# A nanobody against the helical face of a UPF0231 protein

The surface covered by this nanobody was one side of a helix, together with a neighbouring loop and strand edge, on a UPF0231 family protein from an unclassified Thalassotalea. All structures and binding effects described here were computed, not measured.

Target sequence: MDYQFTLDFINGQPCAEFNLEHHVFGPWLESEIGTDQSKFNAVQALVNASETRSDKLQLNGKEYSLSIEEGEATVFANIICSDQDLPERLIDDVDNFDMNQTASCGVEDLLEMLSAWHQFW

Starting nanobody: EVQLVESGGGLVQPGGSLRLSCAASDYTVSSLSVGWYRQAPGKGREFVAAIYTNGRTYYADSVKGRFTISRDNSKNTVYLQMNSLRAEDTAVYYCAAYVVLNTLEQYWGQGTQVTVSS

This is the structural model for those sequences.
Amino acid sequence: MDYQFTLDFINGQPCAEFNLEHHVFGPWLESEIGTDQSKFNAVQALVNASETRSDKLQLNGKEYSLSIEEGEATVFANIICSDQDLPERLIDDVDNFDMNQTASCGVEDLLEMLSAWHQFW
Amino acid sequence: EVQLVESGGGLVQPGGSLRLSCAASDYTVSSLSVGWYRQAPGKGREFVAAIYTNGRTYYADSVKGRFTISRDNSKNTVYLQMNSLRAEDTAVYYCAAYVVLNTLEQYWGQGTQVTVSS
Repeated sequence: MDYQFTLDFINGQPCAEFNLEHHVFGPWLESEIGTDQSKFNAVQALVNASETRSDKLQLNGKEYSLSIEEGEATVFANIICSDQDLPERLIDDVDNFDMNQTASCGVEDLLEMLSAWHQFW
Repeated sequence: EVQLVESGGGLVQPGGSLRLSCAASDYTVSSLSVGWYRQAPGKGREFVAAIYTNGRTYYADSVKGRFTISRDNSKNTVYLQMNSLRAEDTAVYYCAAYVVLNTLEQYWGQGTQVTVSS
């Protein structure tokens, strides 16, 4: 997982860019965590709970959510977890659809990335 | 559902000590991740310390070495021991709990005032 953090030249807000297969982590970091210590601490609480549990644990956000299961962290756009069916034209592109709407990494990589984000802001 | 009640605040001289308590009801405190936050007048809410369900603790740099967070399961309470208090520690202190059933929920106490003045 490759990422780069920068400050937006105009508004001074932290921005995150990820490699293609982890792209969804960027919007999740920027919009759901930002520079909010209590949101950062919520992710830490979820990770710590997952150390002794094998069931899927989840942190819901407004547009993106984080789930952890068996040592794997997944960020996904909330629309993909809707009870609504996907449009039929998108079903034919299933292999590439998940790259735009979900991203996964090991929990250890998530923690390292979150620590780097916290130090940046 | 989970109820958090802070206590132990008060007036203390610089260099003094206080112990804050965060008593939980309706949940076993060993199943909660608990954090302390503080808010001084005219400022934003600031992280102070946290203890997670695995027992790991974290501290803000401004309080590291002076404050200690701990959990007493027999009293269903999380404590914040505050030593070497300074005027800049004056604030309302809040505890917050994170409950992870299958989704994470966050709960806040009402706060307790700590005032450090000579």

Residues are numbered sequentially along each chain, not by an antibody scheme, and mutations always refer to the nanobody. Its framework residues Y37 and F47 met the helix near target Q37, S38 and N41. CDR2 lay farther along, and CDR3 reached across to the strand at target L57 to L59. Each mutant was made from the running best and compared with it.

## CDR2 and CDR3 on either side of the helix

The first mutant combined Y52→R and N54→E. Y52 had packed on target Q44, A45 and N48, while N54 hydrogen-bonded to target N48 and E51. Predicted affinity decreased sharply. No reliable pose emerged; plausibly, arginine replaced the flat ring poorly and glutamate repelled E51.

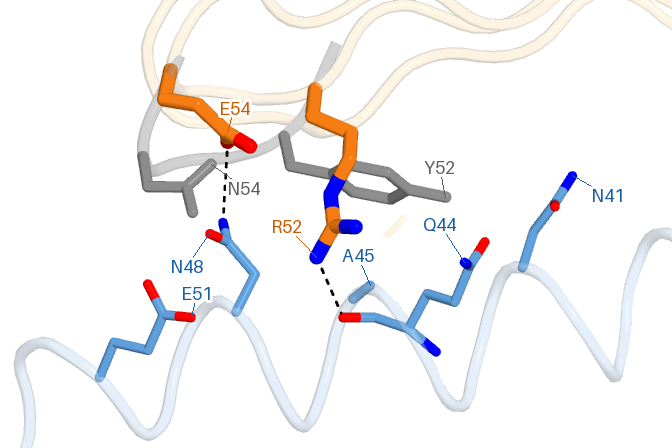
Y52→R and N54→E beside target Q44, A45, N48 and E51, with old side chains gray, new ones orange and target residues blue. Only one of the repeated predictions is pictured each time, with dashes for its possible hydrogen bonds; the text counts only contacts that most of the models share.

In CDR3, N102→S and L104→F changed two residues whose backbones bonded to that of target Q58. L104 also packed on target A42, L46 and L59. The pair was predicted to impair binding severely. The complex could not be modelled confidently, perhaps because phenylalanine crowded the space between helix and strand.

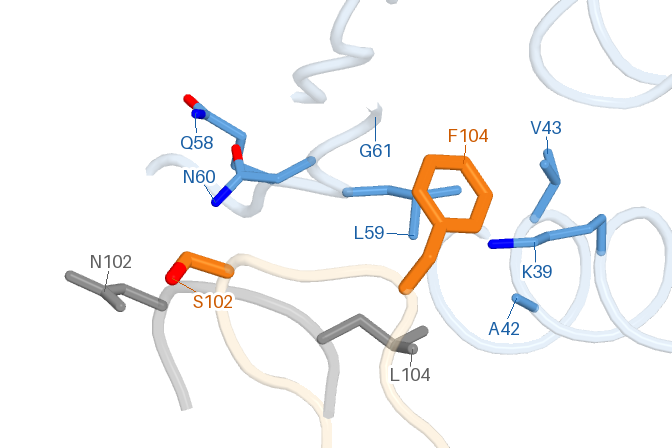
L104→F and N102→S, overlaid on the earlier pose, near target A42, Q58 and L59.

R56→S, Y98→R and N102→Q came next. R56 had grazed target N48 and E51, N102 paired with target Q58, and Y98 covered target N41, A42 and A45 while bonding to the S38 backbone. Predicted affinity decreased greatly. The pose was uncertain, and losing the broadly packed tyrosine was a likely contributor.

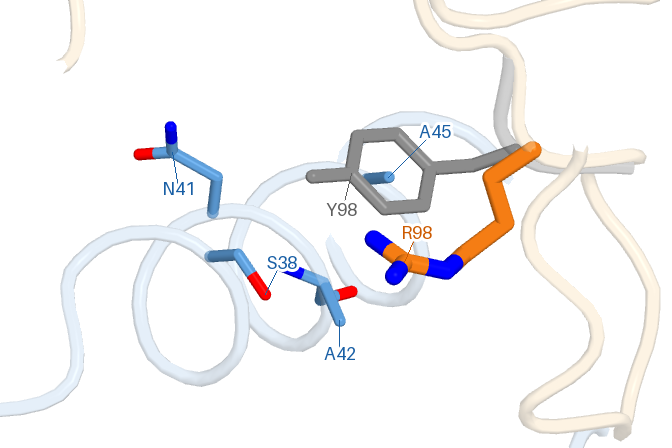
Y98→R, overlaid on the earlier pose, beside target S38, N41, A42 and A45.

L101→I altered a residue whose backbone bonded to target R53, while L104→A shortened the leucine between helix and strand. Together they were predicted to impair binding heavily. No dependable pose remained; alanine probably left the hydrophobic patch underfilled.

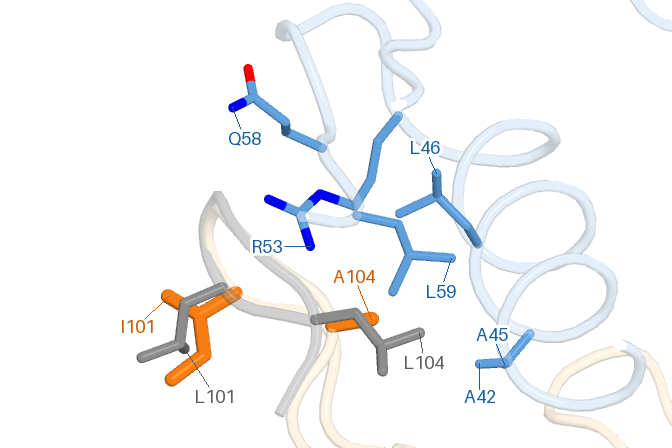
L104→A and L101→I with target A42, L46, R53 and L59.

## The rim and the helix contacts

T57→I changed a position with no lasting target contact, and Q106→E one that brushed target S38. Predicted affinity increased, and this mutant became the running best. I57 stayed clear of the target, while E106 lightly touched S38 and K39. Attraction to that lysine may have helped, though neither mutation was tested alone.

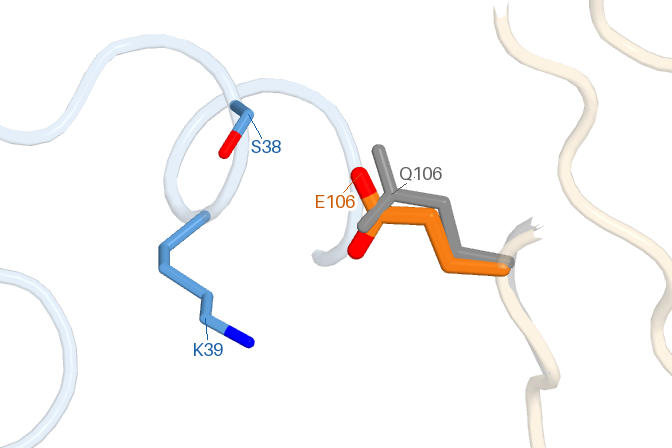
Q106→E near target S38 and K39.

Y52→W enlarged the ring on the helix, and V100→N replaced a valine that packed on target L46, A49 and L57. The result was a large decrease in predicted affinity. With no trustworthy pose, I could only suspect excess bulk at 52 or a polar amide among hydrophobic neighbours at 100.

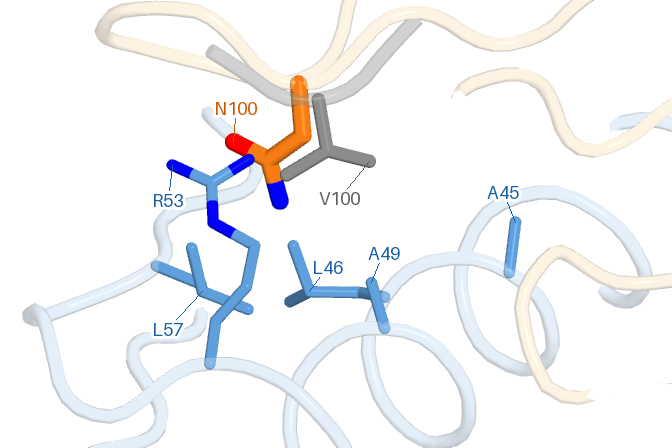
V100→N among target L46, A49, R53 and L57.

S33→T modified a serine just touching target A45, and N54→L replaced the partner of target N48 and E51. This was predicted to impair binding strongly. T33 packed on A45 and L54 on target E51 and T52, but the new packing apparently did not repay the lost hydrogen bonds.

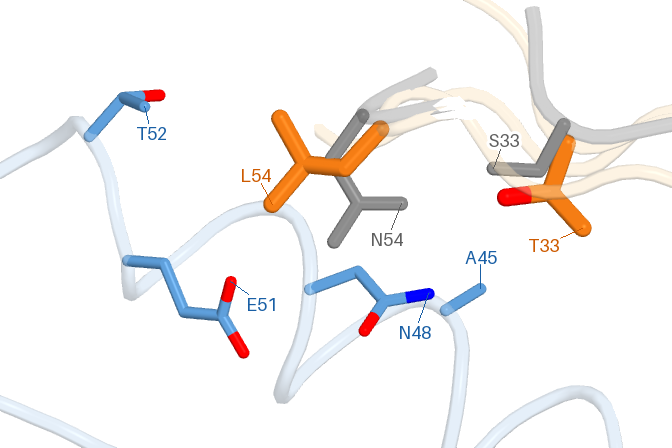
N54→L and S33→T with target A45, N48, E51 and T52.

S31→D and L32→I, both without steady target contacts, accompanied Y58→E, whose tyrosine skimmed target Q44. The trio was predicted to improve binding and was carried forward. None of the new residues held a contact, although nanobody W108 now packed on target S38. The contacts did not explain the gain well.

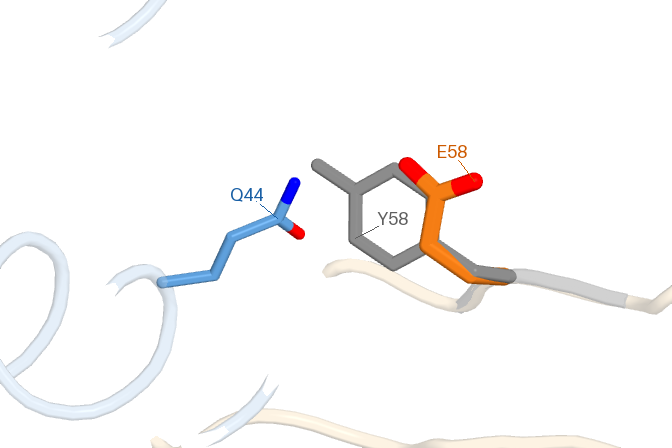
Y58→E near target Q44.

## The centre of the interface

N54→G, Y98→Q and L101→V changed the partners of target N48 and E51, the helix around A42, and R53, respectively. Predicted affinity decreased substantially. G54 lost its contacts, Q98 kept the bond to target S38 but left N41, and V101 still bonded to R53. Nanobody L104 also lost its packing on target A45, so a generally looser grip on the helix seemed likely.

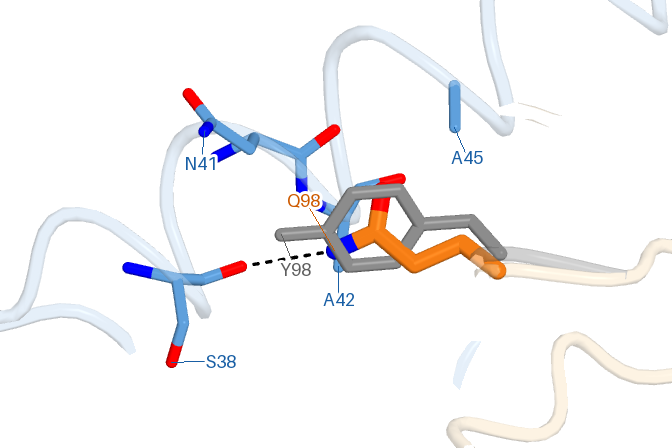
Y98→Q against target S38, N41, A42 and A45.

Y98→R replaced the same tyrosine, this time with V100→F at the valine lying on target A49 and L57. A severe impairment of binding was predicted. The nanobody had no convincing placement, suggesting that this snug region could not take the charge, the bulk, or both.

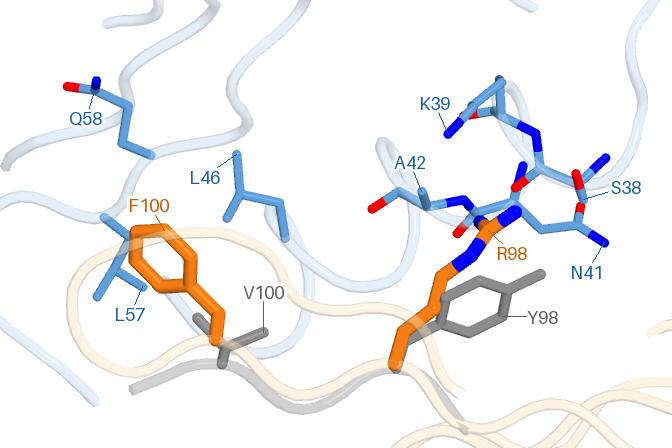
Y98→R and V100→F, overlaid on the earlier pose, near target S38, A42, L46 and L57.

V100→A trimmed that valine, alongside L101→M at the target R53 contact and T103→S, whose threonine grazed target Q58 and N60. Predicted affinity decreased. Both backbone bonds to R53 survived and S103 packed on Q58, but A100 no longer reached target A49 or L57, the likeliest cost.

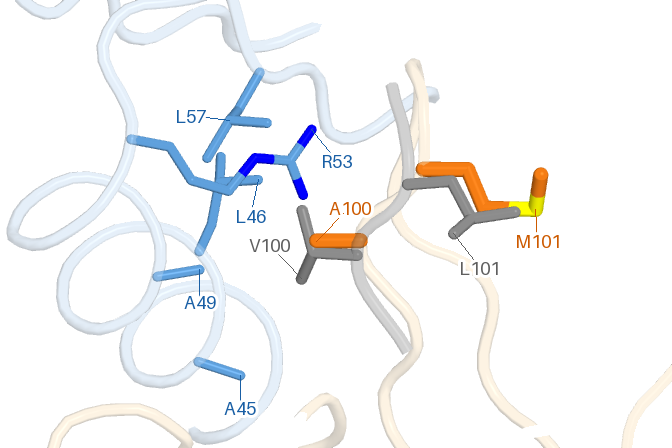
V100→A and L101→M with target A49, R53 and L57.

S33→I, beside target A45, was joined by Y52→F and R56→I. In the running best, Y52 hydrogen-bonded to target N41 besides packing on the helix, and R56 bonded to target Q44. These changes were predicted to impair binding markedly. I33 packed on A45, F52 kept only Q44, and I56 lost contact. Nanobody N54 also lost its bond to target E51 and its packing on N48, and L104 left A45. The missing hydroxyl or the larger residue at 33 may have unseated CDR2.

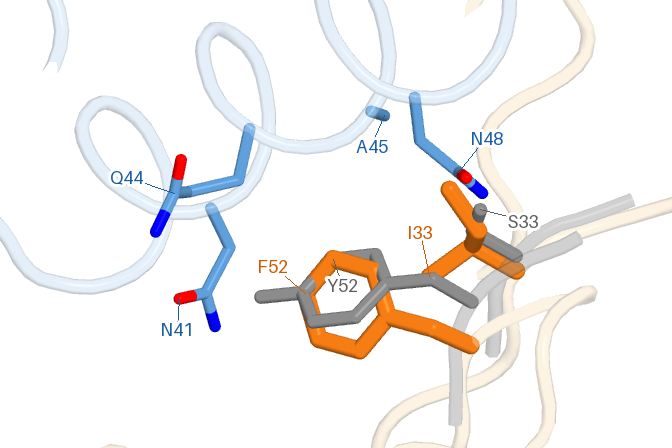
Y52→F and S33→I against target N41, Q44, A45 and N48.

Y52→N removed that ring altogether, E58→S changed a non-contacting residue, and L104→F enlarged the leucine on target A42, A45, L46 and L59. Predicted affinity decreased steeply. No pose was credible, consistent with both 52 and 104 needing a close fit.

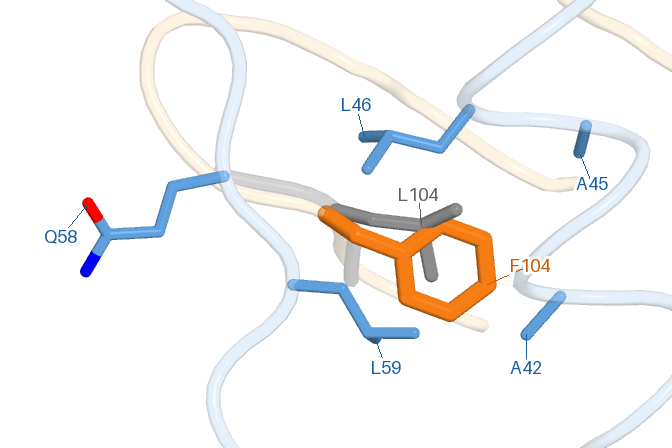
L104→F among target A42, A45, L46 and L59.

## The strand edge and the flanks

N102→F and L104→I changed both backbone partners of target Q58, while E106→N replaced a glutamate that by now formed a salt bridge with target K39. The combination was predicted to impair binding greatly. The backbone bonds persisted and nanobody T103 packed on Q58, but I104 missed target A45 and the salt bridge vanished. Either loss could have mattered.

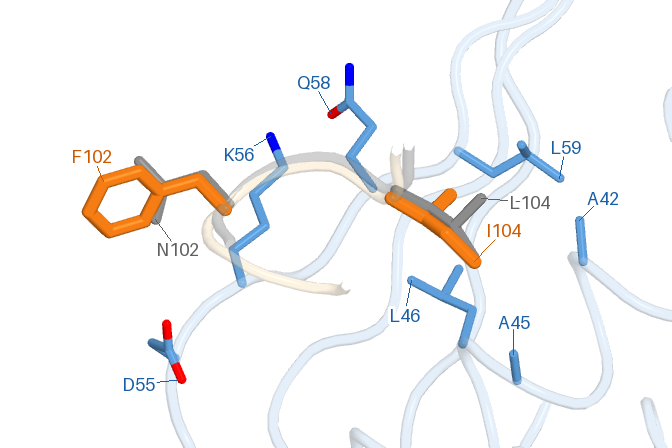
L104→I and N102→F with target A42, A45, L46, Q58 and L59.

T53→I replaced a threonine lightly touching target N48 and A49, and R56→Y an arginine bonded to target Q44. Predicted affinity was essentially unchanged, so the running best stayed. I53 packed on A49 and Y56 on Q44, perhaps trading a hydrogen bond for comparable packing.

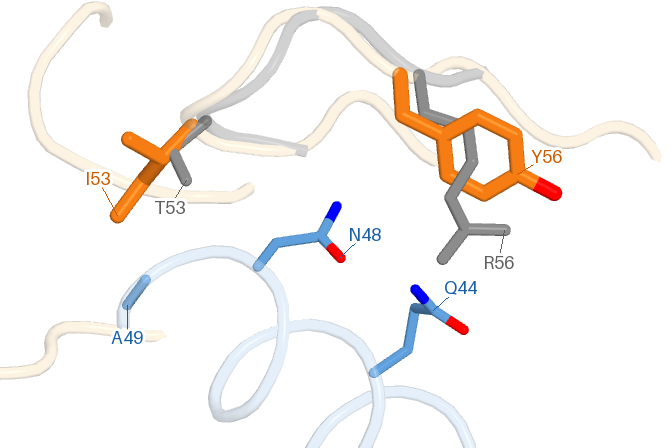
T53→I and R56→Y beside target Q44, N48 and A49.

N54→Y and E106→L replaced polar contacts at opposite ends of the helix, with target N48 and E51 and with target K39. There was a large decrease in predicted affinity. The modelled nanobody moved to another surface, with Y54 on target D2, Y3, E17 and F18, and L106 grazing target F9. Those polar contacts had probably helped to specify the original site.

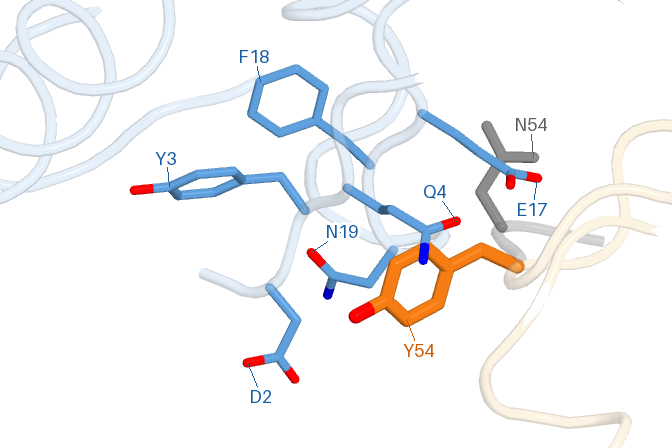
N54→Y near target D2, Y3, E17 and F18, with the old binder overlaid on the new pose.

R56→I again replaced the partner of target Q44, now with E58→D away from the target and L101→D at target R53. Binding was predicted to stay about the same, and the mutant was not kept. I56 and D58 made no steady contact, while D101 retained the backbone bond. This suggested that the Q44 bond was dispensable and that position 101 worked mainly through its backbone.

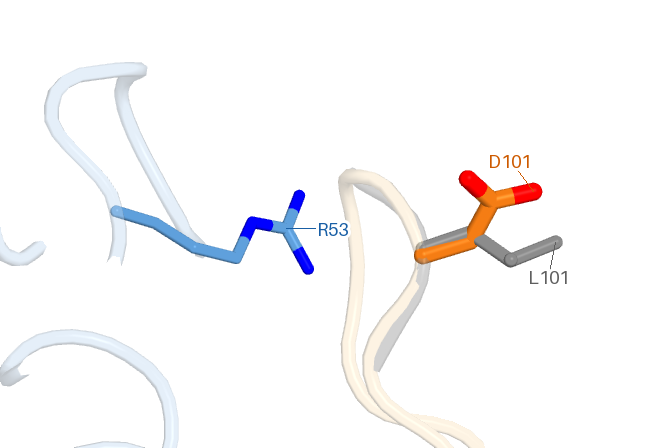
L101→D beside target R53.

T53→I, at the light contact with target N48 and A49, returned with L101→I and N102→S, whose original residues bonded to target R53 and Q58. Predicted affinity increased, making this the running best. I53 packed on A49 and bonded to N48 through its backbone, while I101 and S102 preserved their backbone bonds. No single mutation could be credited, but the tolerance of I101 and S102 pointed to position 104 as the trouble in their earlier pairings.

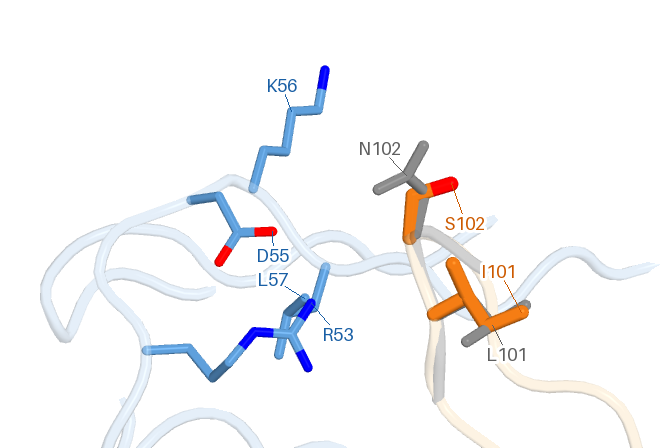
N102→S and L101→I near target R53, D55, K56 and L57.

V100→F replaced the valine on target L46, A49 and L57, while I101→L and S102→N restored the original residues at the bonds to target R53 and Q58. The mutant was predicted to impair binding severely. F100 packed on target A45, L46 and A49 but left L57, and all three backbone bonds disappeared. Since L101 and N102 had made those bonds before, the phenylalanine probably levered the loop away.

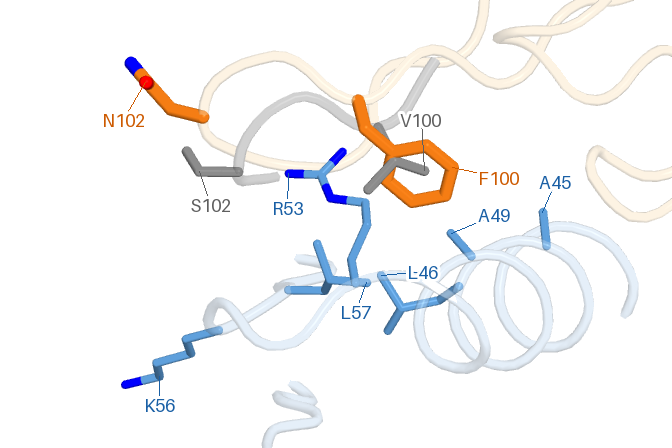
V100→F and S102→N with target A45, L46, A49, R53 and L57.

## What the target surface wants

The best design carried S31→D, L32→I, T53→I, T57→I, Y58→E, L101→I, N102→S and Q106→E. Its predicted affinity was far higher than at the start, and its interface was modelled confidently.

Final nanobody: EVQLVESGGGLVQPGGSLRLSCAASDYTVSDISVGWYRQAPGKGREFVAAIYINGRIEYADSVKGRFTISRDNSKNTVYLQMNSLRAEDTAVYYCAAYVVISTLEEYWGQGTQVTVSS

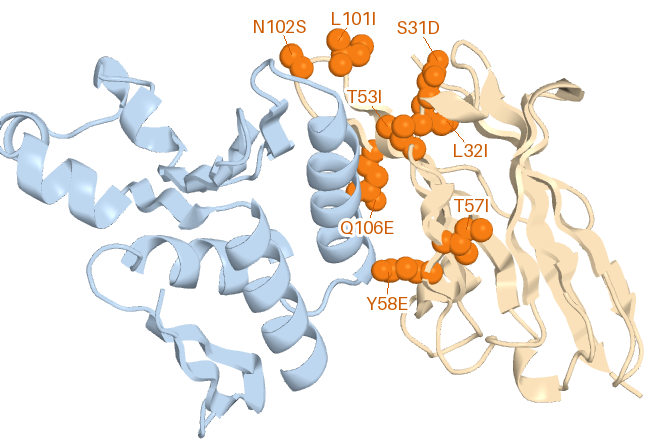
The final complex, with the target pale blue, the nanobody pale orange and side chains differing from the start as orange spheres.

The predictions favored a closely fitted core: nanobody Y52 and Y98 lying on the helix, V100 against target L46, A49 and L57, and L104 between helix and strand. They also favored the small amide of nanobody N54 facing target N48 and E51, and an acid at 106 beside target K39. The unmutated framework covered the start of the helix, with Y37, F47 and W108 packing there and R45 forming a salt bridge to target D36.

Nanobody positions 101 and 102 seemed to need chiefly a backbone placed to bond with target R53 and Q58. Position 56 tolerated varied side chains, and isoleucine fitted at 53 against target A49. Although mutations always came in groups, the predictions argued for varying these margins, and against resizing 100 or 104, replacing either core tyrosine, or giving up the hydrogen bonds at 54.